Changing an antibody Fv against a GntR family regulator

Target, a GntR family transcriptional regulator from Actinomycetes: MRVLDALSEDIREGRIGAGERIPSEAELCARFKVARETARRAVRELRERGVVYTEWGKGTFVRSAESNQGDA

Starting Fv, numbered sequentially along each chain: VH: QVQLVQSGAEVKKPGSSVKVSCKASGGSFSTALVSWVRQAPGQGLEWMGGINTKKGTTNYAQKFQGRVTITADESTSTAYMELSSLRSEDTAVYYCARGEVTVSSGRGGRKEYELIWGQGTTVTVSS VL: QSALTQPASVSASPGQSITISCTGTSSNVIFLFFVSWYQQHPGKAPKLLIFDGNKRPSGVSHRFSGSKSGNTASLTISGLQAEDEADYYCASGLSFADLVFGTGTKVTVL

The predicted pose of the binder on its target:
Amino acid sequence: MRVLDALSEDIREGRIGAGERIPSEAELCARFKVARETARRAVRELRERGVVYTEWGKGTFVRSAESNQGDA
Amino acid sequence: QVQLVQSGAEVKKPGSSVKVSCKASGGSFSTALVSWVRQAPGQGLEWMGGINTKKGTTNYAQKFQGRVTITADESTSTAYMELSSLRSEDTAVYYCARGEVTVSSGRGGRKEYELIWGQGTTVTVSS
Amino acid sequence: QSALTQPASVSASPGQSITISCTGTSSNVIFLFFVSWYQQHPGKAPKLLIFDGNKRPSGVSHRFSGSKSGNTASLTISGLQAEDEADYYCASGLSFADLVFGTGTKVTVL
């Protein structure tokens, strides 16, 4: 999936660092020209892998090494 | 082809410091992250720390926090790792590594991902 | 910080398949992020085989495959060849500049 792969690359390569916010679903839709559900699935997959977390009203953020230690 | 060329082997006394360089050669890297990994004789790989050369941020493994300093000089395409208060157990080969993305001519411009490693720098700590 | 646990050694004959496990050993490692696998021949720098759990760089043989289930990642080498005799390491992290390596596995081709 192109959205998931692009976000994963951005995080892995450090373009989006630990604790930083990833693009919103609206921004992902505009950037990749995909339906909202496609962008949501990519973000959900990152969340299920433990790579990101969502803070309602603020956005979705890359986990830090501290949050990986079982408290996030 | 872009390569990482590291500084030469060093012999150091306990309590001293070593600074290893890692220079991009044959072009520039498209990526920001540089990682430093060491390997003591007969042992496994051990991540020491890394730097994001665009953001200037560093991360260090807890074991090395306070003894390691990683820096980069973008004007020379060179990263550095300095390890202080050397002990005999710091004897190891020290590697730098950096990601690279290239465009394959045989694949209609398909991106190809590769992780480039330096040749390694042997640091020996003895009295 | 805890290393990821791998078997110390694995051996098999040419043509066989082997699987190397990589498991978090501490309550502090709840997720395996962006698992990567590295091959290292004696005296040489490591080589990336697998990133993001199951993706191969374009120059890596399809005989290498990666998978993940729960807190365990696996590397499978099918059609084992003499040149596959090497040390293999897993790593987990959010980026290549923030990693924890596994303990390493020596593969011997009989």

All structures and binding outcomes here are computed predictions, with no measured affinities behind them.

1. The first variant has phenylalanine in place of heavy-chain Leu33, which packs against target Glu13 and Gly14, and isoleucine in place of light-chain Leu94, which contacts target Ser64. Does it bind better or worse than the starting design? Prediction: neither, it is about the same. The pose shifts, with Phe33 keeping only Glu13 and Ile94 meeting target Ile11 and Val62. Gains and losses elsewhere may cancel, and the start remains the working design.

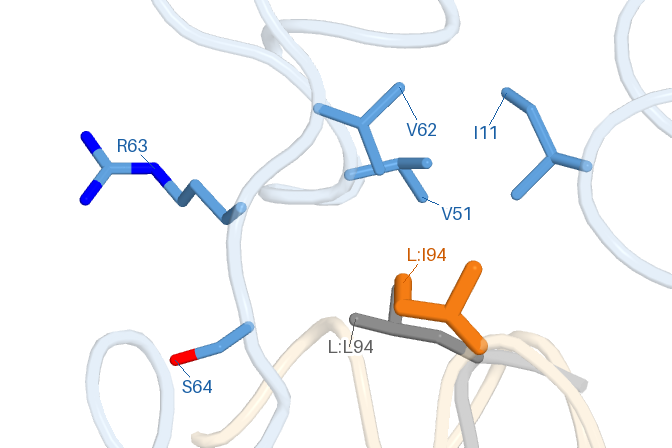
Isoleucine in place of light-chain Leu94 near target Ile11, Val62 and Ser64, with the old side chain gray, the new one orange and the target blue. Only one of the repeated predictions is pictured each time, with dashes for its possible hydrogen bonds; the text counts only contacts that most of the models share.

2. Light-chain Phe34, in CDR-L1, packs against target Ser8, Ile11 and Val51. With tyrosine in its place, does binding go down? Prediction: no, it goes up. Tyr34 hydrogen-bonds to target Arg49 and packs against it and Val51. The pose shifts, and heavy-chain Lys111 gains a salt bridge to target Glu13. The added hydroxyl probably gives the ring a polar anchor. This becomes the working design.

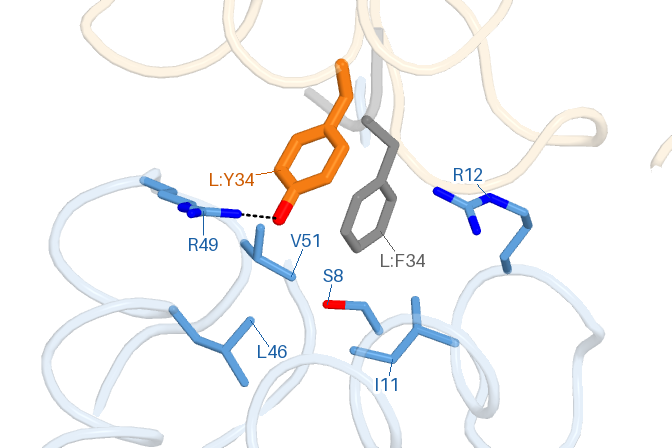
Tyrosine in place of light-chain Phe34, with target Ile11, Arg49 and Val51.

3. Tyrosine goes in place of heavy-chain Val101, which contacts target Glu13, and glutamate in place of heavy-chain Lys111, which pairs with target Glu9 and Glu13. Aspartates replace light-chain Phe33, against target Arg49, and Leu94, now against target Ser8, Ile11, Arg12 and Val51. Does this variant bind more tightly? Prediction: no, binding is far weaker. No reliable complex emerges. Acid facing acid and charge in a partly hydrophobic patch are both plausible causes.

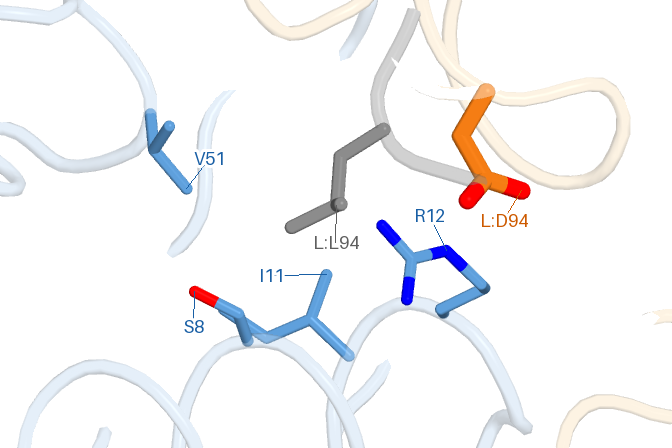
Aspartate in place of light-chain Leu94, overlaid on the earlier pose with target Ser8, Ile11, Arg12 and Val51.

4. Take histidine in place of light-chain Tyr34, the partner of target Arg49, and glycine in place of light-chain Phe96, which packs against target Arg12. Is the effect enhancing, neutral or detrimental? Prediction: strongly detrimental. The binding arrangement becomes uncertain. Histidine has a shorter reach and glycine removes a ring, so either could be responsible.

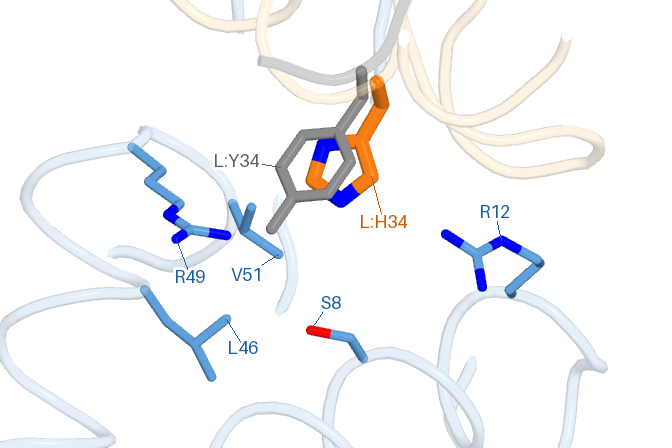
Histidine in place of light-chain Tyr34, overlaid on the earlier pose with target Arg49 and Val51.

5. Isoleucine goes in place of heavy-chain Leu33, against target Glu13 and Gly14, and serine in place of heavy-chain Tyr113, which packs against target Arg12 and hydrogen-bonds to Glu13. Phenylalanines replace light-chain Leu94, in the target's Ile11 patch, and Asp98, which hydrogen-bonds to the backbone of target Ala65. What does this do to the strength of the complex? Prediction: it weakens it greatly. The variant has no dependable placement. Lost polar anchors or crowding by the new rings could explain this.

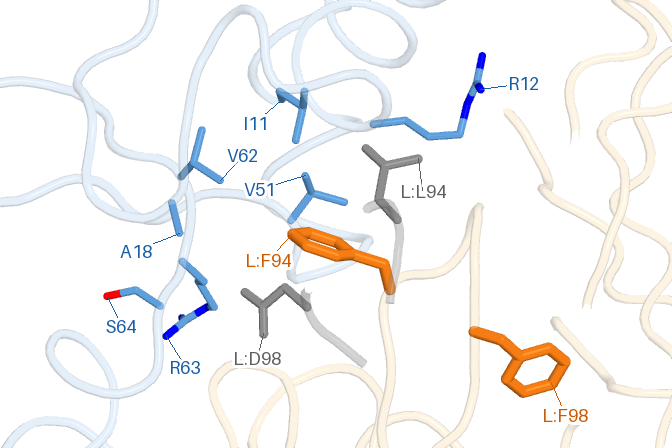
Phenylalanines in place of light-chain Leu94 and Asp98, near target Ile11, Val51 and Ser64.

6. This variant has aspartate in place of heavy-chain Leu33 and isoleucine in place of heavy-chain Val101, both contacts of target Glu13. Phenylalanine replaces light-chain Tyr34, at target Arg49, and proline replaces light-chain Val100, at target Ala65. Is binding better or worse than in the working design? Prediction: much worse. With no trustworthy pose, the causes are guesses, among them repulsion from Glu13 and the missing hydroxyl.

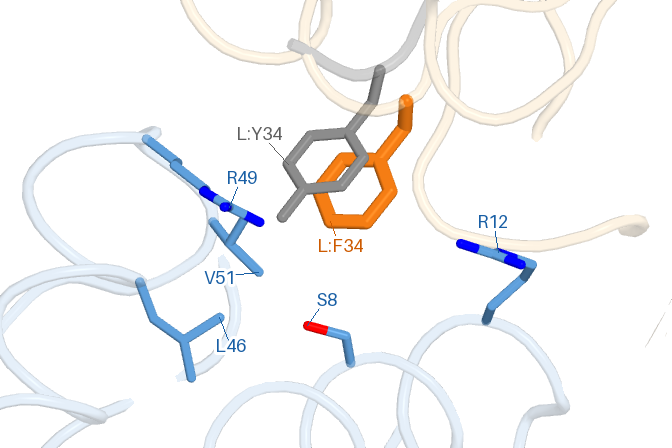
Phenylalanine in place of light-chain Tyr34, with target Arg49 and Val51.

7. Heavy-chain Lys111, in CDR-H3, forms salt bridges with target Glu9 and Glu13, though it also lies near the positive Arg15. With tyrosine in its place, does binding drop? Prediction: yes, sharply. This change alone leaves the complex without a convincing pose. The paired glutamates apparently need a positive partner, despite the nearby arginine.

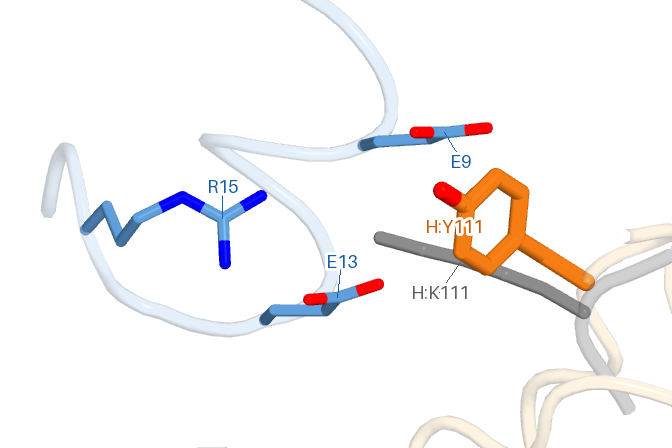
Tyrosine in place of heavy-chain Lys111, overlaid on the earlier pose with target Glu9, Glu13 and Arg15.

8. Heavy-chain Tyr113 lies against target Arg12 and Glu13 and hydrogen-bonds to the latter. Does leucine in its place give tighter binding? Prediction: no, binding is much weaker. Leu113 only grazes Arg12. This charged stretch of helix seems to need both the broad ring and its hydroxyl, though the variant cannot separate their contributions.

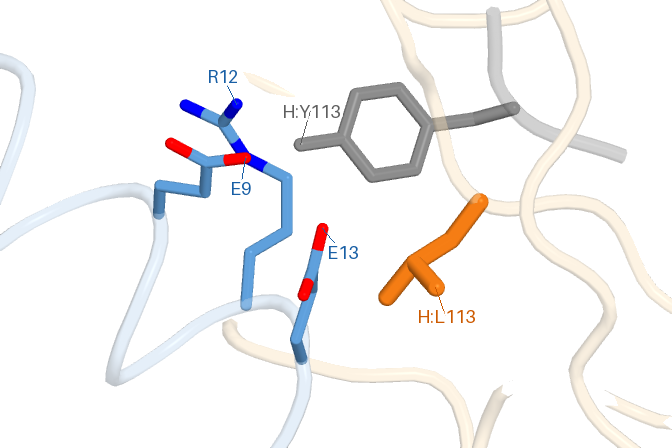
Leucine in place of heavy-chain Tyr113, with target Glu9, Arg12 and Glu13.

9. Arginine goes in place of heavy-chain Lys55, which pairs with target Glu20 and hydrogen-bonds to the Arg15 backbone. In the light chain, phenylalanine replaces Tyr34, tryptophan Phe96 and lysine Asp98, which contact target Arg49, Arg12 and Ala65 respectively. How should the effect be classed? Prediction: strongly detrimental. The modelled arrangement is unreliable, and blame cannot be divided among added bulk, a reversed charge and a lost hydroxyl.

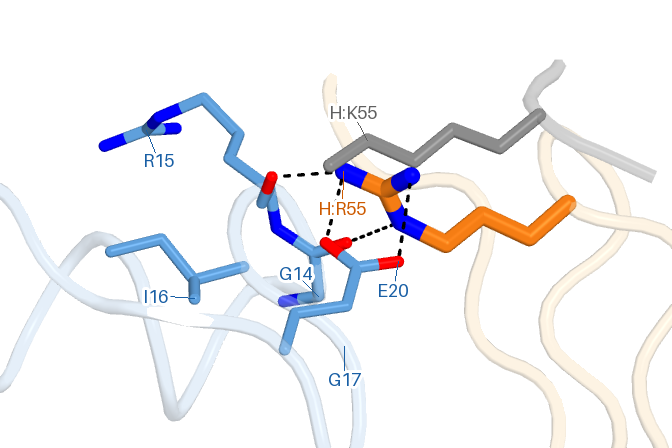
Arginine in place of heavy-chain Lys55, with target Gly14, Arg15 and Glu20.

10. Consider arginine in place of light-chain Tyr34, at target Arg49 and Val51, with glycine in place of light-chain Ser92, which just brushes target Ala65. What happens to the strength of the complex? Prediction: nothing notable. Arg34 packs against target Arg12 despite their like charges, Gly92 makes no lasting contact, and light-chain Leu94 gains target Arg63. The contacts do not readily explain this tolerance. The working design keeps Tyr34.

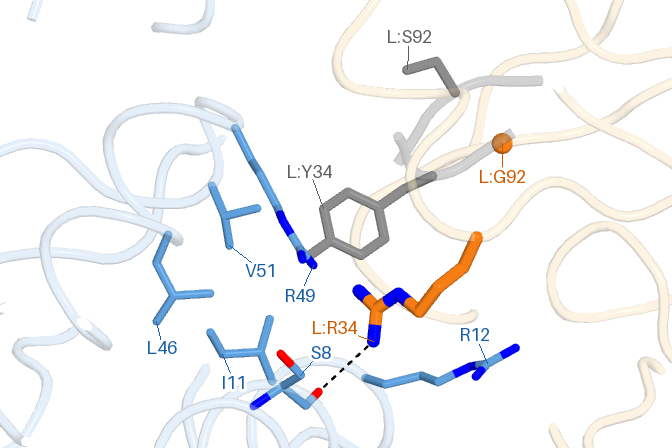
Arginine in place of light-chain Tyr34 and glycine in place of Ser92, with target Arg12, Arg49 and Val51.

11. Now leucine alone goes in place of light-chain Tyr34, with its hydrogen bond to target Arg49. Is this variant better or worse? Prediction: worse, binding drops. Leu34 scarcely reaches target Val51, the pose shifts, and heavy-chain Lys111 loses its salt bridge to target Glu13. Taken with phenylalanine and arginine, this suggests that the position prefers a long side chain with a polar end.

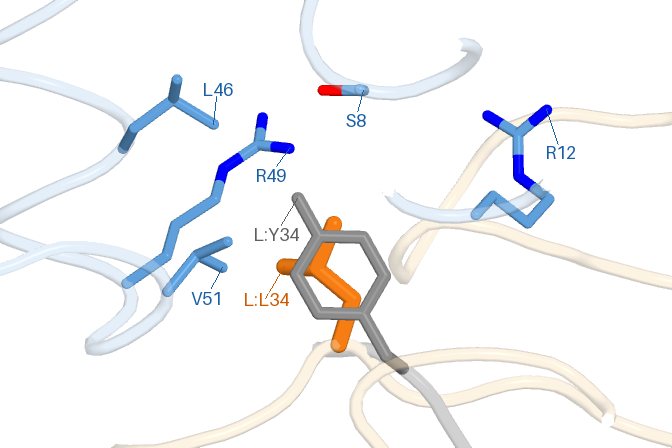
Leucine in place of light-chain Tyr34, with target Arg49 and Val51.

12. In the light chain, asparagine goes in place of Ile30, which contacts target Arg49, Gly50 and Asn68, and tyrosine in place of Phe33, also against Arg49. Proline replaces Val29, which has no stable target contact, and glutamine replaces Leu99, which grazes target Ala65. Does binding go down? Prediction: no, it rises greatly. Tyr33 adds a hydrogen bond to Arg49, Asn30 packs against that arginine, and the other positions stay peripheral. The new bond is an attractive explanation, but no change is isolated. All four enter the working design.

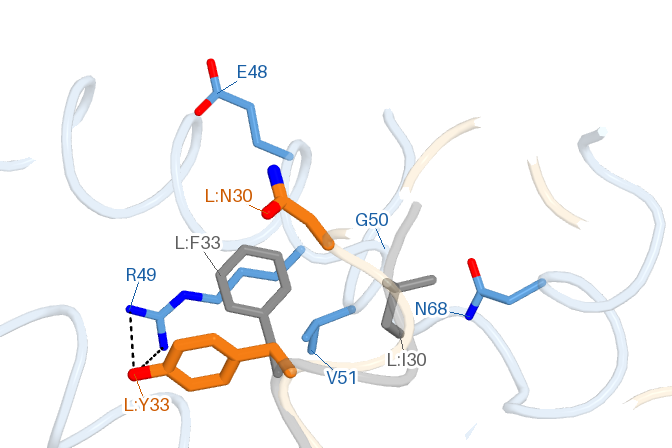
Asparagine in place of light-chain Ile30 and tyrosine in place of Phe33, with target Glu48, Arg49 and Gly50.

13. Valine goes in place of heavy-chain Ala32 and arginine in place of heavy-chain Gly108, neither of which contacts the target consistently. Does the variant bind more tightly? Prediction: yes, it does. Val32 only skims target Glu13 and Arg108 finds no regular partner, so the contacts leave the gain unexplained. Both changes are carried forward.

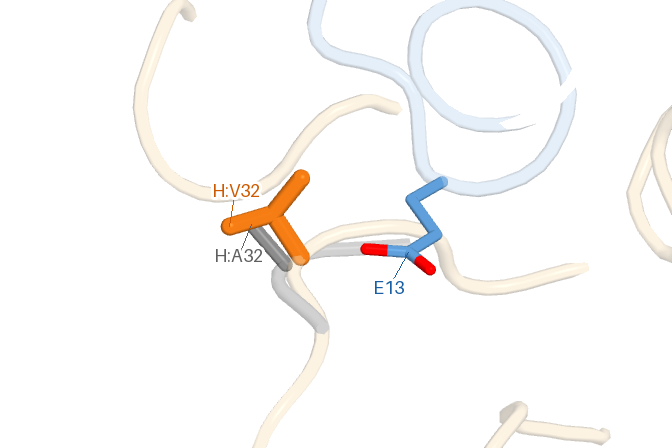
Valine in place of heavy-chain Ala32, beside target Glu13.

14. Heavy-chain Gly99 and Val103, in CDR-H3, make no lasting target contact. Is leucine in place of the first, with serine in place of the second, enhancing, neutral or detrimental? Prediction: neutral. Leu99 packs against target Arg12 and Glu13 while Ser103 stays clear, but light-chain Leu94 loses a backbone hydrogen bond to Arg12. That loss may offset the new contacts. The working design stands.

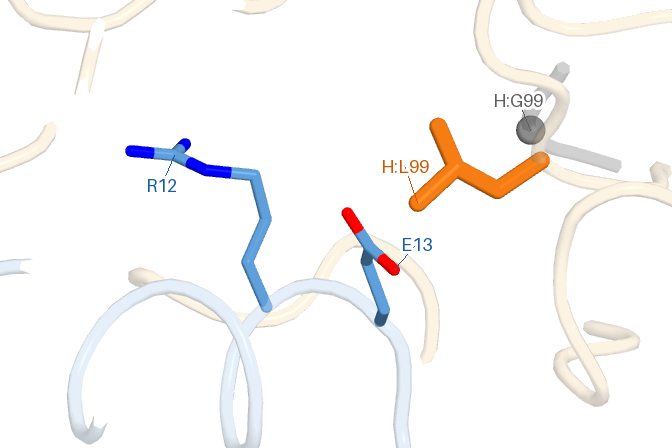
Leucine in place of heavy-chain Gly99, with target Arg12 and Glu13.

15. In the light chain, tryptophan goes in place of Tyr33, bonded to target Arg49, and serine in place of Leu94, which covers target Ser8, Ile11, Arg12 and Val51. Glycine replaces Ser27, near target Gln69 and Asp71, and histidine replaces Ser92, near target Ala65. What does this do to the complex? Prediction: it weakens it greatly. Trp33 still packs against Arg49, but neither it nor light-chain Tyr34 hydrogen-bonds there, and Ser94 makes only glancing contacts. These losses probably matter most, though the changes come together.

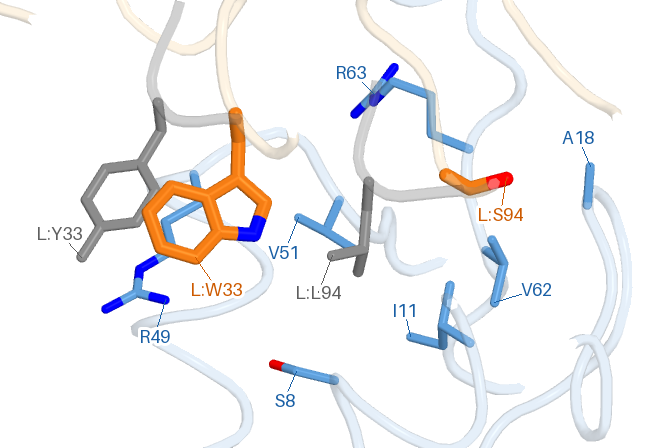
Serine in place of light-chain Leu94 and tryptophan in place of Tyr33, with target Ile11, Arg49 and Val51.

16. Again in the light chain, phenylalanine goes in place of Tyr34, bonded to target Arg49, and threonine in place of Asp52, which pairs with target Arg12. Lysine replaces Ser92, near target Ala65, and leucine replaces Val100, against target Ala65, Glu66 and Gln69. Is binding better or worse? Prediction: far worse. Phe34 retains only target Val51, Thr52 has no salt bridge, and Lys92 and Leu100 touch the target lightly. Loosening the hold on both arginines is a likely contributor.

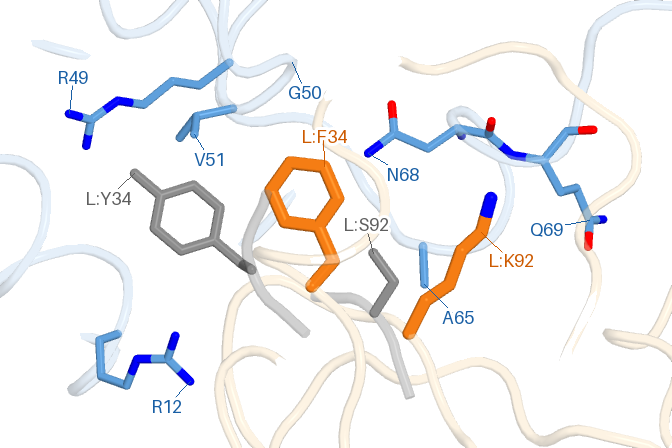
Phenylalanine in place of light-chain Tyr34 and lysine in place of Ser92, with target Arg49, Val51, Ala65 and Asn68.

17. Asparagine goes in place of heavy-chain Thr57, which grazes target Glu20, and aspartate in place of heavy-chain Tyr113, against target Arg12 and Glu13. Isoleucine replaces light-chain Phe51 and leucine replaces light-chain Phe96, both lightly touching Arg12. Does binding fall? Prediction: yes, steeply. Asn57 hydrogen-bonds to Glu20, but the other new residues lose touch with the target, and heavy-chain Lys111 loses its bridge to Glu13. Given variant 8, removing Tyr113 is the leading suspect.

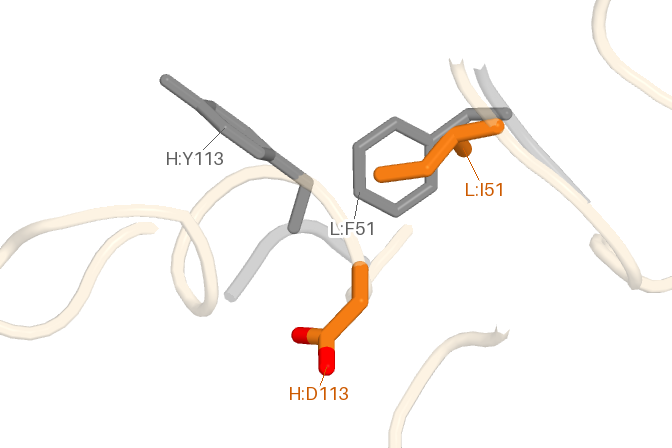
Aspartate in place of heavy-chain Tyr113 and isoleucine in place of light-chain Phe51, with the old binder overlaid on the new pose and no target residue near enough to draw.

The best design overall is variant 13, which also carries the changes of variants 2 and 12 and is predicted to bind far better than the start: VH: QVQLVQSGAEVKKPGSSVKVSCKASGGSFSTVLVSWVRQAPGQGLEWMGGINTKKGTTNYAQKFQGRVTITADESTSTAYMELSSLRSEDTAVYYCARGEVTVSSGRRGRKEYELIWGQGTTVTVSS VL: QSALTQPASVSASPGQSITISCTGTSSNPNFLYYVSWYQQHPGKAPKLLIFDGNKRPSGVSHRFSGSKSGNTASLTISGLQAEDEADYYCASGLSFADQVFGTGTKVTVL

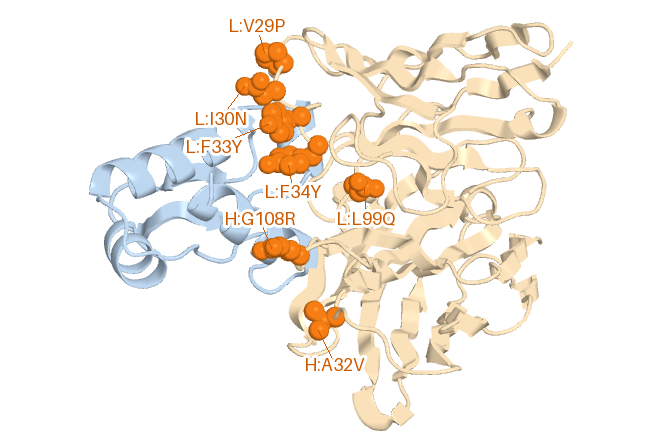
The final complex, with the target pale blue, the binder pale orange and side chains that differ from the start as orange spheres.

The predictions favor a binder that meets the target's charged residues with well-placed polar groups. Target Glu9 and Glu13 want a positive side chain, heavy-chain Lys111, and Arg12 and Glu13 want the ring and hydroxyl of heavy-chain Tyr113. Target Arg49 suits hydrogen-bonding aromatics at light-chain 33 and 34, although arginine at 34 is tolerated alongside Gly92.

With less direct evidence, the models also favor an aliphatic residue at light-chain 94 over target Ile11 and Val51, an acid at light-chain 52 for Arg12, and a base at heavy-chain 55 for Glu20. Light-chain Asp98 and Val100 hold the helix around target Ala65.

The predictions argue most clearly against removing the charge at heavy-chain 111 or putting plain hydrophobes in place of heavy-chain Tyr113 or light-chain Tyr34. Extra contacts alone need not raise predicted affinity, especially when an existing hydrogen bond or salt bridge is lost along the way.